The target is a LysR family transcriptional regulator from Escherichia coli, possibly just one domain of it.

Target sequence: MMKIEPSILPSLAWFALIVRAGSFSIAASEMGITRAALSQNLKSLEERLNTKLIYRTTRNMSLTEEGQRLYEVLVSALGQIDDAL

The binder is a nanobody of 118 residues.

Starting sequence: EVQLVESGGGLVQPGGSLRLSCAASDYLSRFYQMGWYRQAPGKGREFVAAILSSGSILYADSVKGRFTISRDNSKNTVYLQMNSLRAEDTAVYYCAALLRGSPGKFYWGQGTQVTVSS

The two are predicted to dock like this:
């Protein structure tokens, strides 16, 4: 059974923030980084997971089924961590 | 196609309260997330609060303890109770929802103005 590598955790948090924001532009503004940097971080995560999480469009963000499932798990997990701190 | 209609905005004095409503054109169970975002003059839109289908609730740090998100499934409506309002809460408030599906799409409402002023 594979363990989650600690080095992936920041990328997972960034993904959750992108989805929460509903837009790359909103997420990038909230994080104080460029939209290009945020998009590259997501692409690197998708490559590492060998799966697509977000379909990019010019109007509305769309999530793959894998992205939706991951988001729900991440929100629950990160929320429990946040509540414990 | 999903439609979201915000209401309940208005003018209120600092320290006051308002309740915003977001009526959805579909059952709330069809969404992974519904939430509130806001855009102050000259600024970008930012996250305020969300409620997920699981029942999990998220708040921006700036509103924790002052704002409460809730839902009424029988009315297909999500609420934002805003207490202890401050001038910096002045913004257009937008409802948004993440629809279940393949793909899951975000939909946005038209917004309702909240103004906190003496």
């Amino acid at each position: 059974m594979m363990k989650i590598e600690p080095s992936i955790l920041p990328s997972l948090a960034w993904f959750a923030l992108i989805v929460r924001a509903g837009s790359f532009s909103i997420a990038a503004s909230e994080m104080g980084i460029t939209r290009a940097a945020l998009s590259q971080n997501l692409k690197s995560l998708e490559e590492r997971l060998n799966t697509k999480l977000i379909y990019r469009t010019t109007r509305n963000m769309s999530l793959t089924e894998e992205g939706q499932r991951l988001y729900e798990v991440l929100v629950s997990a990160l929320g429990q961590i946040d509540d414990a701190l | 196609e999903v439609q979201l209609v915000e209401s309940g905005g208005g003018l209120v004095q600092p320290g006051g309260s308002l309740r915003l409503s977001c009526a959805a054109s579909d059952y709330l169970s069809r969404f992974y997330q519904m939430g509130w975002y806001r855009q102050a003059p000259g600024k970008g839109r930012e996250f305020v609060a969300a409620i997920l289908s699981s029942g999990s609730i998220l708040y921006a740090d700036s509103v924790k303890g002052r704002f409460t998100i809730s839902r009424d499934n029988s009315k297909n409506t999500v609420y934002l109770q805003m207490n202890s309002l401050r001038a910096e809460d002045t913004a257009v408030y937008y409802c948004a929802a993440l629809l279940r599906g393949s793909p899951g799409k975000f939909y946005w409402g038209q917004g309702t103005q909240v103004t906190v002023s003496s």

Numbering is sequential along each chain, not by an antibody scheme. The site is mostly helical, including the target's Val19 to Glu30 and Glu65 to Val75 stretches, with a short strand at Ser62 and Leu63. The nanobody meets it with all three CDR loops and part of its framework.

All structures and binding outcomes here are computed, not measured. Each step alters the baseline, the best design so far. Substitutions are always in the binder, and the partners they contact belong to the target.

## Step 1: positions 52 and 56

Problem: What is the expected effect of Leu52Ile with Ser56Arg, both in CDR2?

Solution: They are expected to enhance binding. Ile52 rests against Val75, as leucine does. Ser56 has no steady partner, whereas Arg56 lies along Gly79 and forms a salt bridge with Asp83. The binder's Ser102 loses touch with Glu65. The new charge pair is a plausible source of the gain, but neither substitution is tested alone. Both enter the baseline.

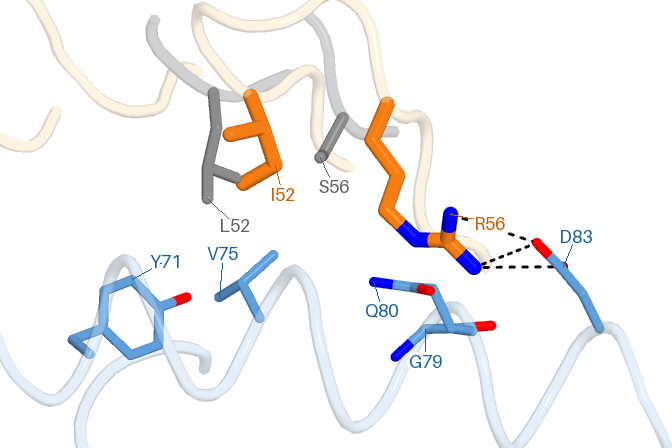
Leu52Ile and Ser56Arg near target Val75, Gly79 and Asp83, with old side chains gray, new ones orange and target residues blue. Dashes in these pictures mark polar contacts in a single prediction; some don't hold up in repeat predictions, and the text doesn't count them.

## Step 2: position 52

Problem: Is Ile52Arg in CDR2 good or bad for binding?

Solution: Very bad, the prediction says. Isoleucine gives Val75 a nonpolar partner, while the arginine variant cannot be placed with confidence. A long, charged side chain probably suits this spot poorly, though no reliable contacts confirm that. The baseline stays.

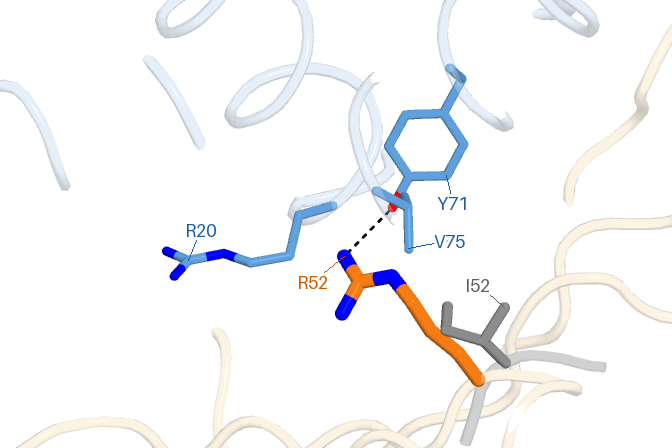
Ile52Arg with target Arg20, Tyr71 and Val75.

## Step 3: positions 56 and 106

Problem: What verdict would you give Arg56Asn in CDR2 with Phe106Trp in CDR3?

Solution: Unfavourable; predicted binding falls sharply. Asn56 touches Val75 instead of Gly79 and Asp83, giving up the salt bridge. Trp106 keeps phenylalanine's contacts with Val19, Gly22 and Met61 but loses the backbone hydrogen bond to Met61, and the binder's Leu98 leaves Leu63. Either substitution could be responsible, and neither is kept.

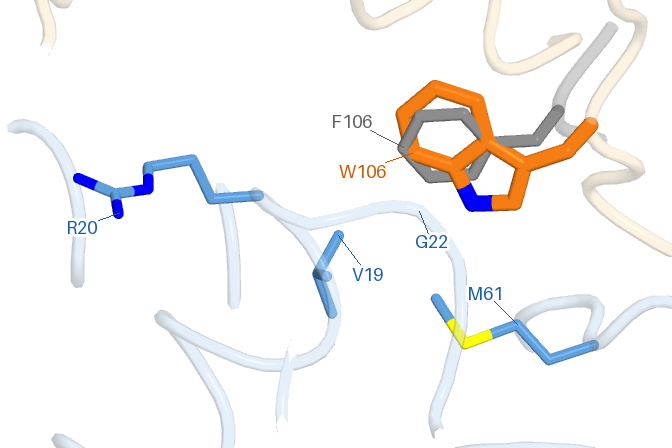
Phe106Trp with target Val19, Arg20, Gly22 and Met61.

## Step 4: positions 32 and 106

Problem: How should Tyr32Asn in CDR1 with Phe106Leu in CDR3 affect binding?

Solution: They are expected to diminish it greatly. Asn32 trades tyrosine's contact with Tyr71 and Glu72 for a hydrogen bond to Gln68. Leu106 keeps Gly22 and Met61, backbone bond included, but misses Val19, and the binder's Trp108 loses Ile26. A new salt bridge from the binder's Arg100 to Glu72 apparently cannot offset the lost packing. The baseline stands.

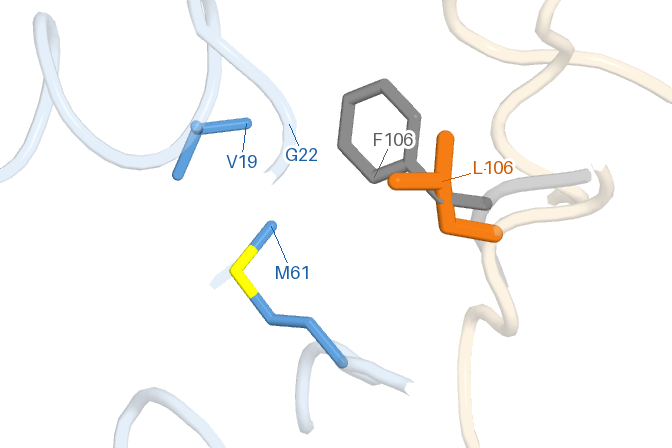
Phe106Leu with target Val19, Gly22 and Met61.

## Step 5: position 98

Problem: Good or bad for binding: Leu98Arg in CDR3?

Solution: Predicted to be very bad. Leucine nestles against Leu63 and Tyr71, whereas arginine hydrogen-bonds to the Val19 backbone instead. Further along the loop, Gly101 loses its bond to Gln68, Gly104 its bond to Leu63, and Phe106 its contact with Val19. A charge in this nonpolar spot seems to unseat CDR3, so Leu98 remains.

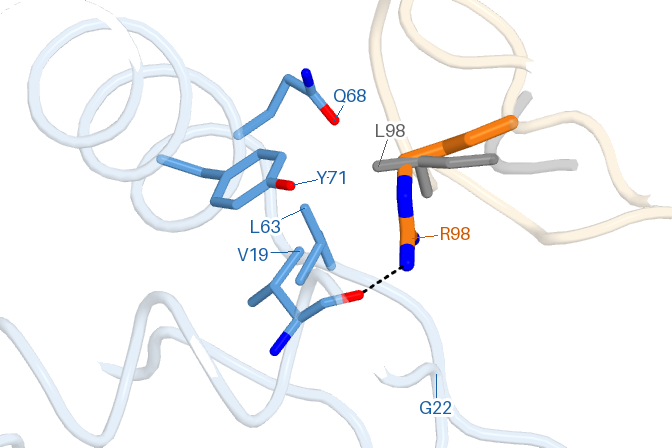
Leu98Arg with target Val19, Leu63, Gln68 and Tyr71.

## Step 6: position 106

Problem: What is your verdict on Phe106Thr in CDR3?

Solution: Unfavourable; modelled binding drops steeply. Phenylalanine covers Val19, Gly22 and Met61, while threonine only grazes Gly22, Asn60 and Met61 and lacks the backbone bond. The binder's Leu98 loses Leu63 and Tyr71, and its Tyr32 and Ile52 shift contacts. Threonine is probably too small to replace the ring. Phe106 stays.

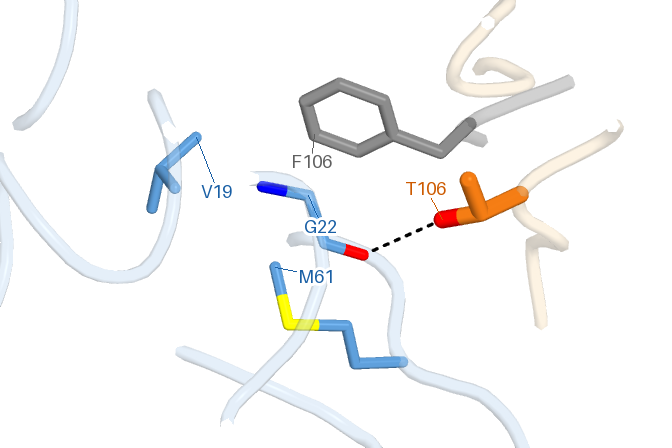
Phe106Thr with target Val19, Gly22 and Met61.

## Step 7: positions 56 and 106

Problem: What effect do you expect from Arg56Glu in CDR2 with Phe106Trp in CDR3?

Solution: They are expected to weaken binding greatly. Glu56 touches Val75 and, being acidic, cannot replace the salt bridge to Asp83. Trp106 loses Val19 and the Met61 backbone bond, while the binder's Leu98 loses Leu63 and Tyr71. As in step 3, the two effects cannot be separated. The baseline is unchanged.

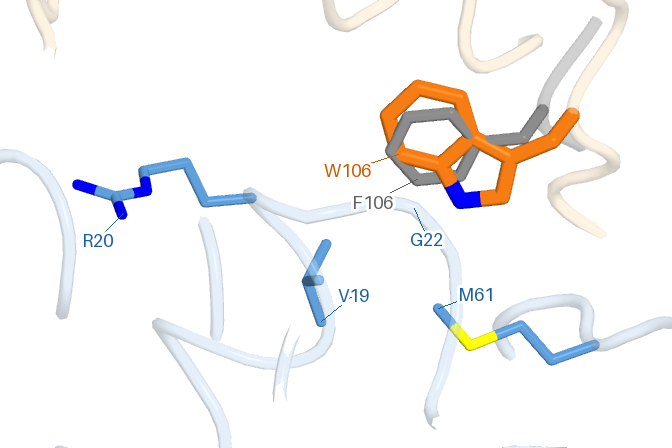
Phe106Trp beside target Val19, Arg20, Gly22 and Met61.

## Step 8: position 52

Problem: Is Ile52Thr in CDR2 good or bad for binding?

Solution: Bad, by the prediction. Threonine is branched like isoleucine but smaller and polar, and it hardly reaches Val75. The binder's Tyr32 also swaps Tyr71 for Gln68. Together with step 2, this suggests that Val75 prefers a sizeable nonpolar partner. Ile52 is retained.

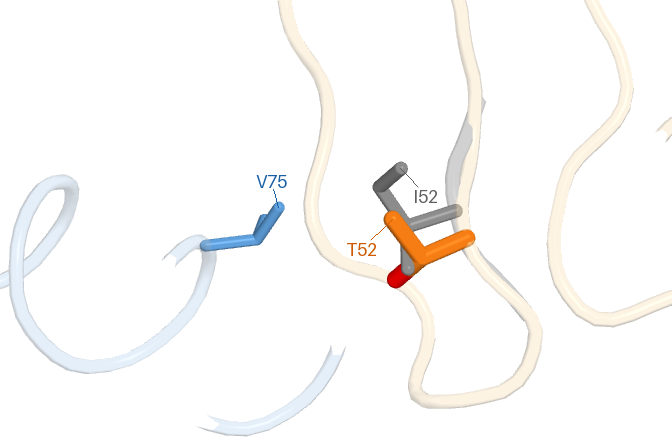
Ile52Thr with target Val75.

## Step 9: positions 104 and 105

Problem: How would you judge Gly104Ile with Lys105Arg, both in CDR3?

Solution: Unfavourable; predicted binding goes far down. Ile104 keeps glycine's backbone bond to Leu63 and adds contact with Leu63 and Gln68. Arg105, like lysine, merely brushes Met61 and Ser62. The binder's Gly101 loses its bond to Gln68, so the added bulk may crowd the loop. Neither substitution is kept.

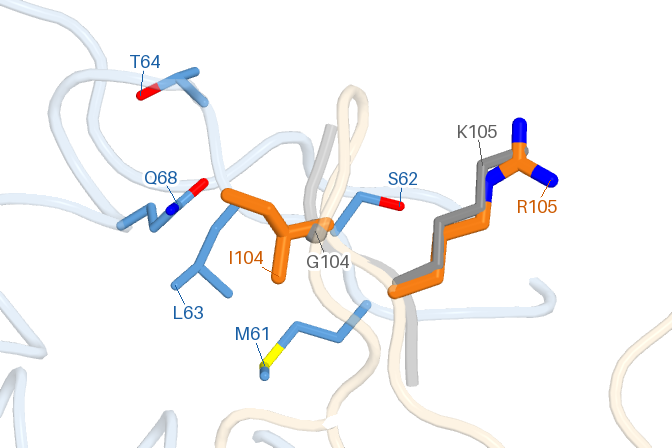
Gly104Ile and Lys105Arg with target Met61, Ser62, Leu63 and Gln68.

## Step 10: positions 104 and 105

Problem: What is the expected effect of Gly104Leu with Lys105Asn in CDR3?

Solution: Binding is expected to diminish greatly. Leu104 keeps the Leu63 backbone bond and presses against Leu63 and Gln68, and both new residues hydrogen-bond to Ser62. Yet the binder's Gly101 again loses Gln68, and its Leu98 loses Tyr71. New contacts apparently do not repay disturbing existing ones. The baseline holds.

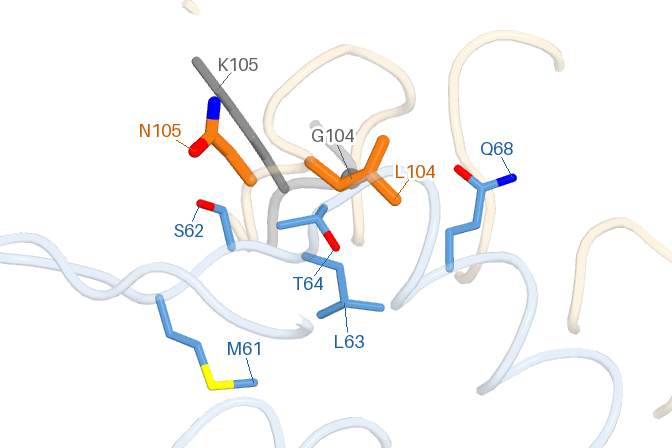
Gly104Leu and Lys105Asn with target Met61, Ser62, Leu63 and Gln68.

## Step 11: position 32

Problem: Good or bad for binding: Tyr32Leu in CDR1?

Solution: Good, in the prediction. Leucine keeps tyrosine's contacts with Tyr71 and Glu72 and adds Gln68. Elsewhere in the binder, Ser53 gains a hydrogen bond and Arg100 a salt bridge to Glu72, and Leu58 meets Val75, although Leu98 loses Tyr71. A compact side chain that is still nonpolar may let the loops settle closer to this helix. Leu32 joins the baseline.

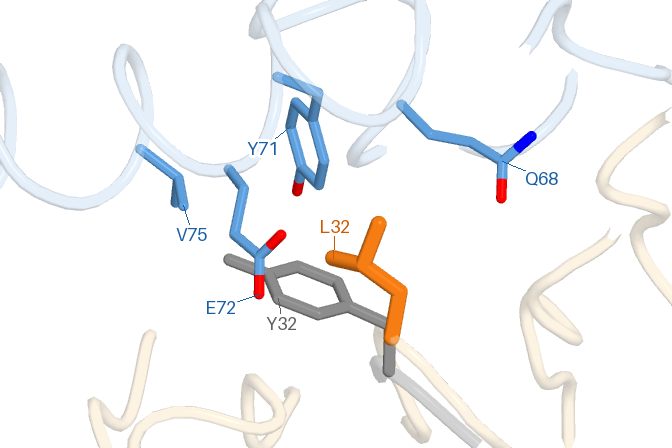
Tyr32Leu with target Gln68, Tyr71, Glu72 and Val75.

## Step 12: positions 100 and 101

Problem: What verdict fits Arg100His with Gly101Leu, both in CDR3?

Solution: Unfavourable; computed binding goes down. Histidine, shorter and mostly neutral, skims Gln68 and Glu72 without arginine's salt bridge. Leu101 keeps glycine's backbone bond to Gln68 but adds nothing. The binder's Ser53 and Ser102 lose hydrogen bonds to Glu72 and Glu65, respectively, and its Gln33 packs less against Tyr71. This thinner polar network may explain the decline. The baseline stays.

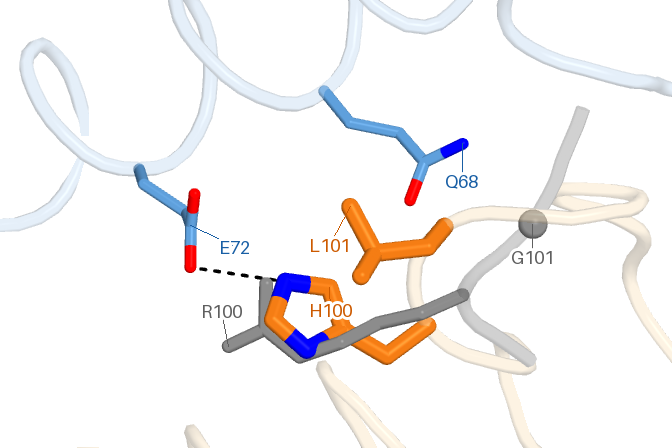
Arg100His and Gly101Leu with target Gln68 and Glu72.

## Step 13: position 106

Problem: How should Phe106Arg in CDR3 affect binding?

Solution: It is expected to reduce binding severely. Arginine touches Gly22 and hydrogen-bonds to the Val19 backbone, but gives up the ring's packing against Val19 and Met61 and the backbone bonds to Asn60 and Met61. The binder's Trp108 loses Gly22 and Ile26, and its Gln33 loses Arg20. A flexible, charged chain seems a poor substitute for the ring. Phe106 remains.

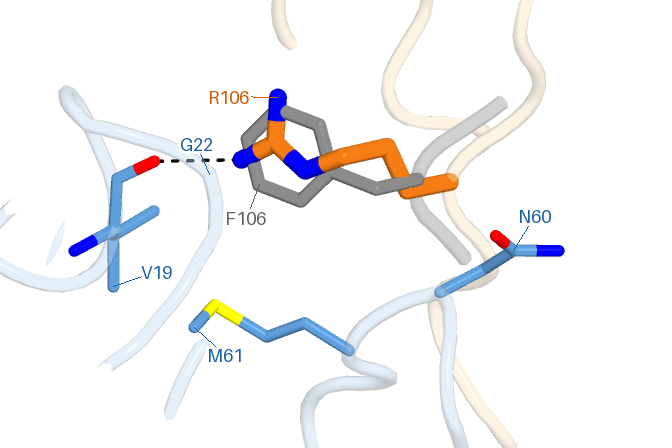
Phe106Arg with target Val19, Gly22, Asn60 and Met61.

## Step 14: positions 99 and 103

Problem: Are Leu99Ile and Pro103Leu together, both in CDR3, good or bad for binding?

Solution: Predicted to be bad. Position 99 still only brushes Gln68, and position 103 still rests on Tyr55 and Ser62, so their own contacts explain little. The binder's Ser102 loses Glu65, and its Phe106 loses the Met61 backbone bond, perhaps because proline's rigidity helps shape the loop. Neither substitution is kept.

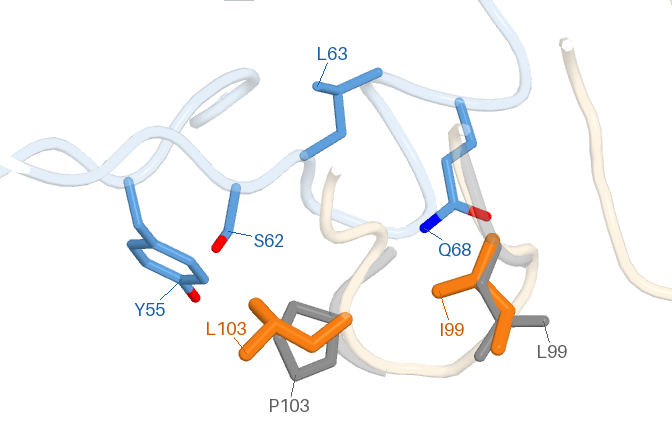
Leu99Ile and Pro103Leu with target Tyr55, Ser62, Leu63 and Gln68.

## Step 15: positions 100 and 104

Problem: What verdict would you give Arg100Val with Gly104Thr in CDR3?

Solution: Unfavourable; predicted binding declines. Val100 touches Gln68 but forfeits the Glu72 salt bridge. Thr104 keeps the backbone bond, leans on Leu63 and hydrogen-bonds to Gln68. The binder's Leu98 and Lys105 gain contacts, but its Leu32, Gln33 and Ser53 each loosen their hold on the helix around Tyr71. Those losses apparently outweigh the gains, and the baseline stands.

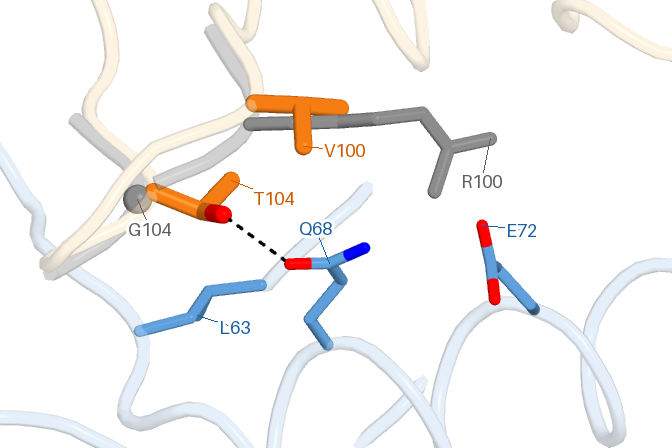
Arg100Val and Gly104Thr with target Leu63, Gln68 and Glu72.

## Step 16: positions 32 and 101

Problem: What is the expected effect of Leu32Tyr in CDR1 with Gly101Gln in CDR3?

Solution: They are expected to diminish binding greatly. Tyr32 keeps Tyr71 and Glu72 but loses Gln68, while Gln101 only preserves glycine's backbone bond to Gln68. The binder's Ser53 loses Glu72, its Leu58 loses Val75, and its Gln33 packs less against Tyr71. This partly reverses step 11, though glutamine may share the blame. Neither substitution is kept.

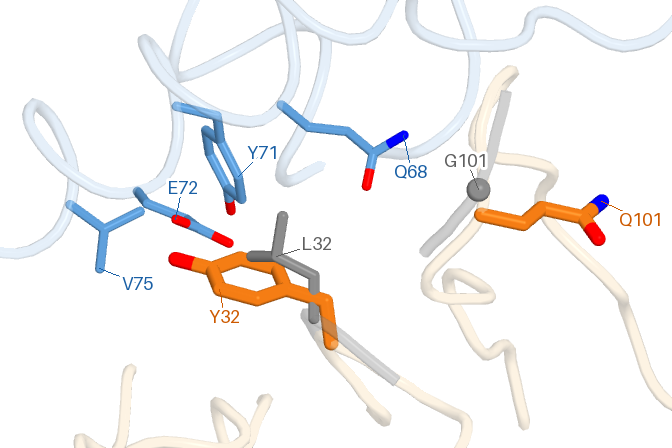
Leu32Tyr and Gly101Gln with target Gln68, Tyr71, Glu72 and Val75.

## What the target wants

The best design comes from step 11 and carries Tyr32Leu, Leu52Ile and Ser56Arg. It is predicted to bind far better than the start, with a confidently modelled interface.

Final sequence: EVQLVESGGGLVQPGGSLRLSCAASDYLSRFLQMGWYRQAPGKGREFVAAIISSGRILYADSVKGRFTISRDNSKNTVYLQMNSLRAEDTAVYYCAALLRGSPGKFYWGQGTQVTVSS

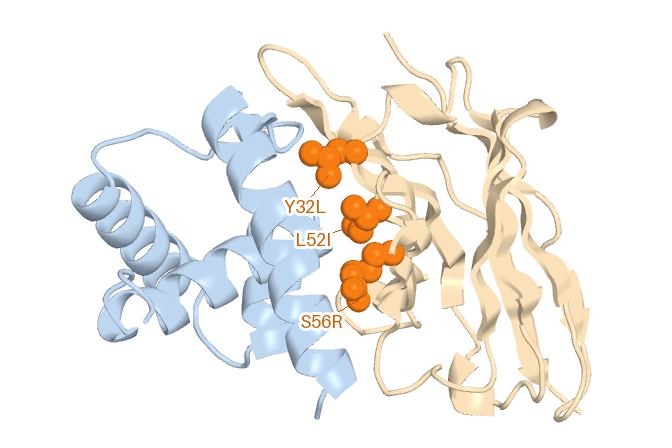
The final complex, with the target pale blue, the binder pale orange and side chains that differ from the start as orange spheres.

The predictions favor well-sized nonpolar side chains at the binder's core positions: Phe106 against target Val19, Gly22 and Met61, Leu98 against Leu63, Ile52 against Val75, and Leu32 against Gln68, Tyr71 and Glu72. Binder Gln33, Tyr37, Arg45, Phe47, Leu58 and Trp108 also carry the interface, but are never varied.

They also favor designs in which binder Arg56 and Arg100 pair with target Asp83 and Glu72, and in which Gly101, Pro103 and Gly104 hold CDR3 along the target strand and Gln68. That evidence is less direct, since these positions change only alongside others.

The predictions disfavor arginine at binder positions 52, 98 and 106, threonine at 52 and 106, and, more tentatively, any other replacement of Phe106 or added bulk at the CDR3 glycines.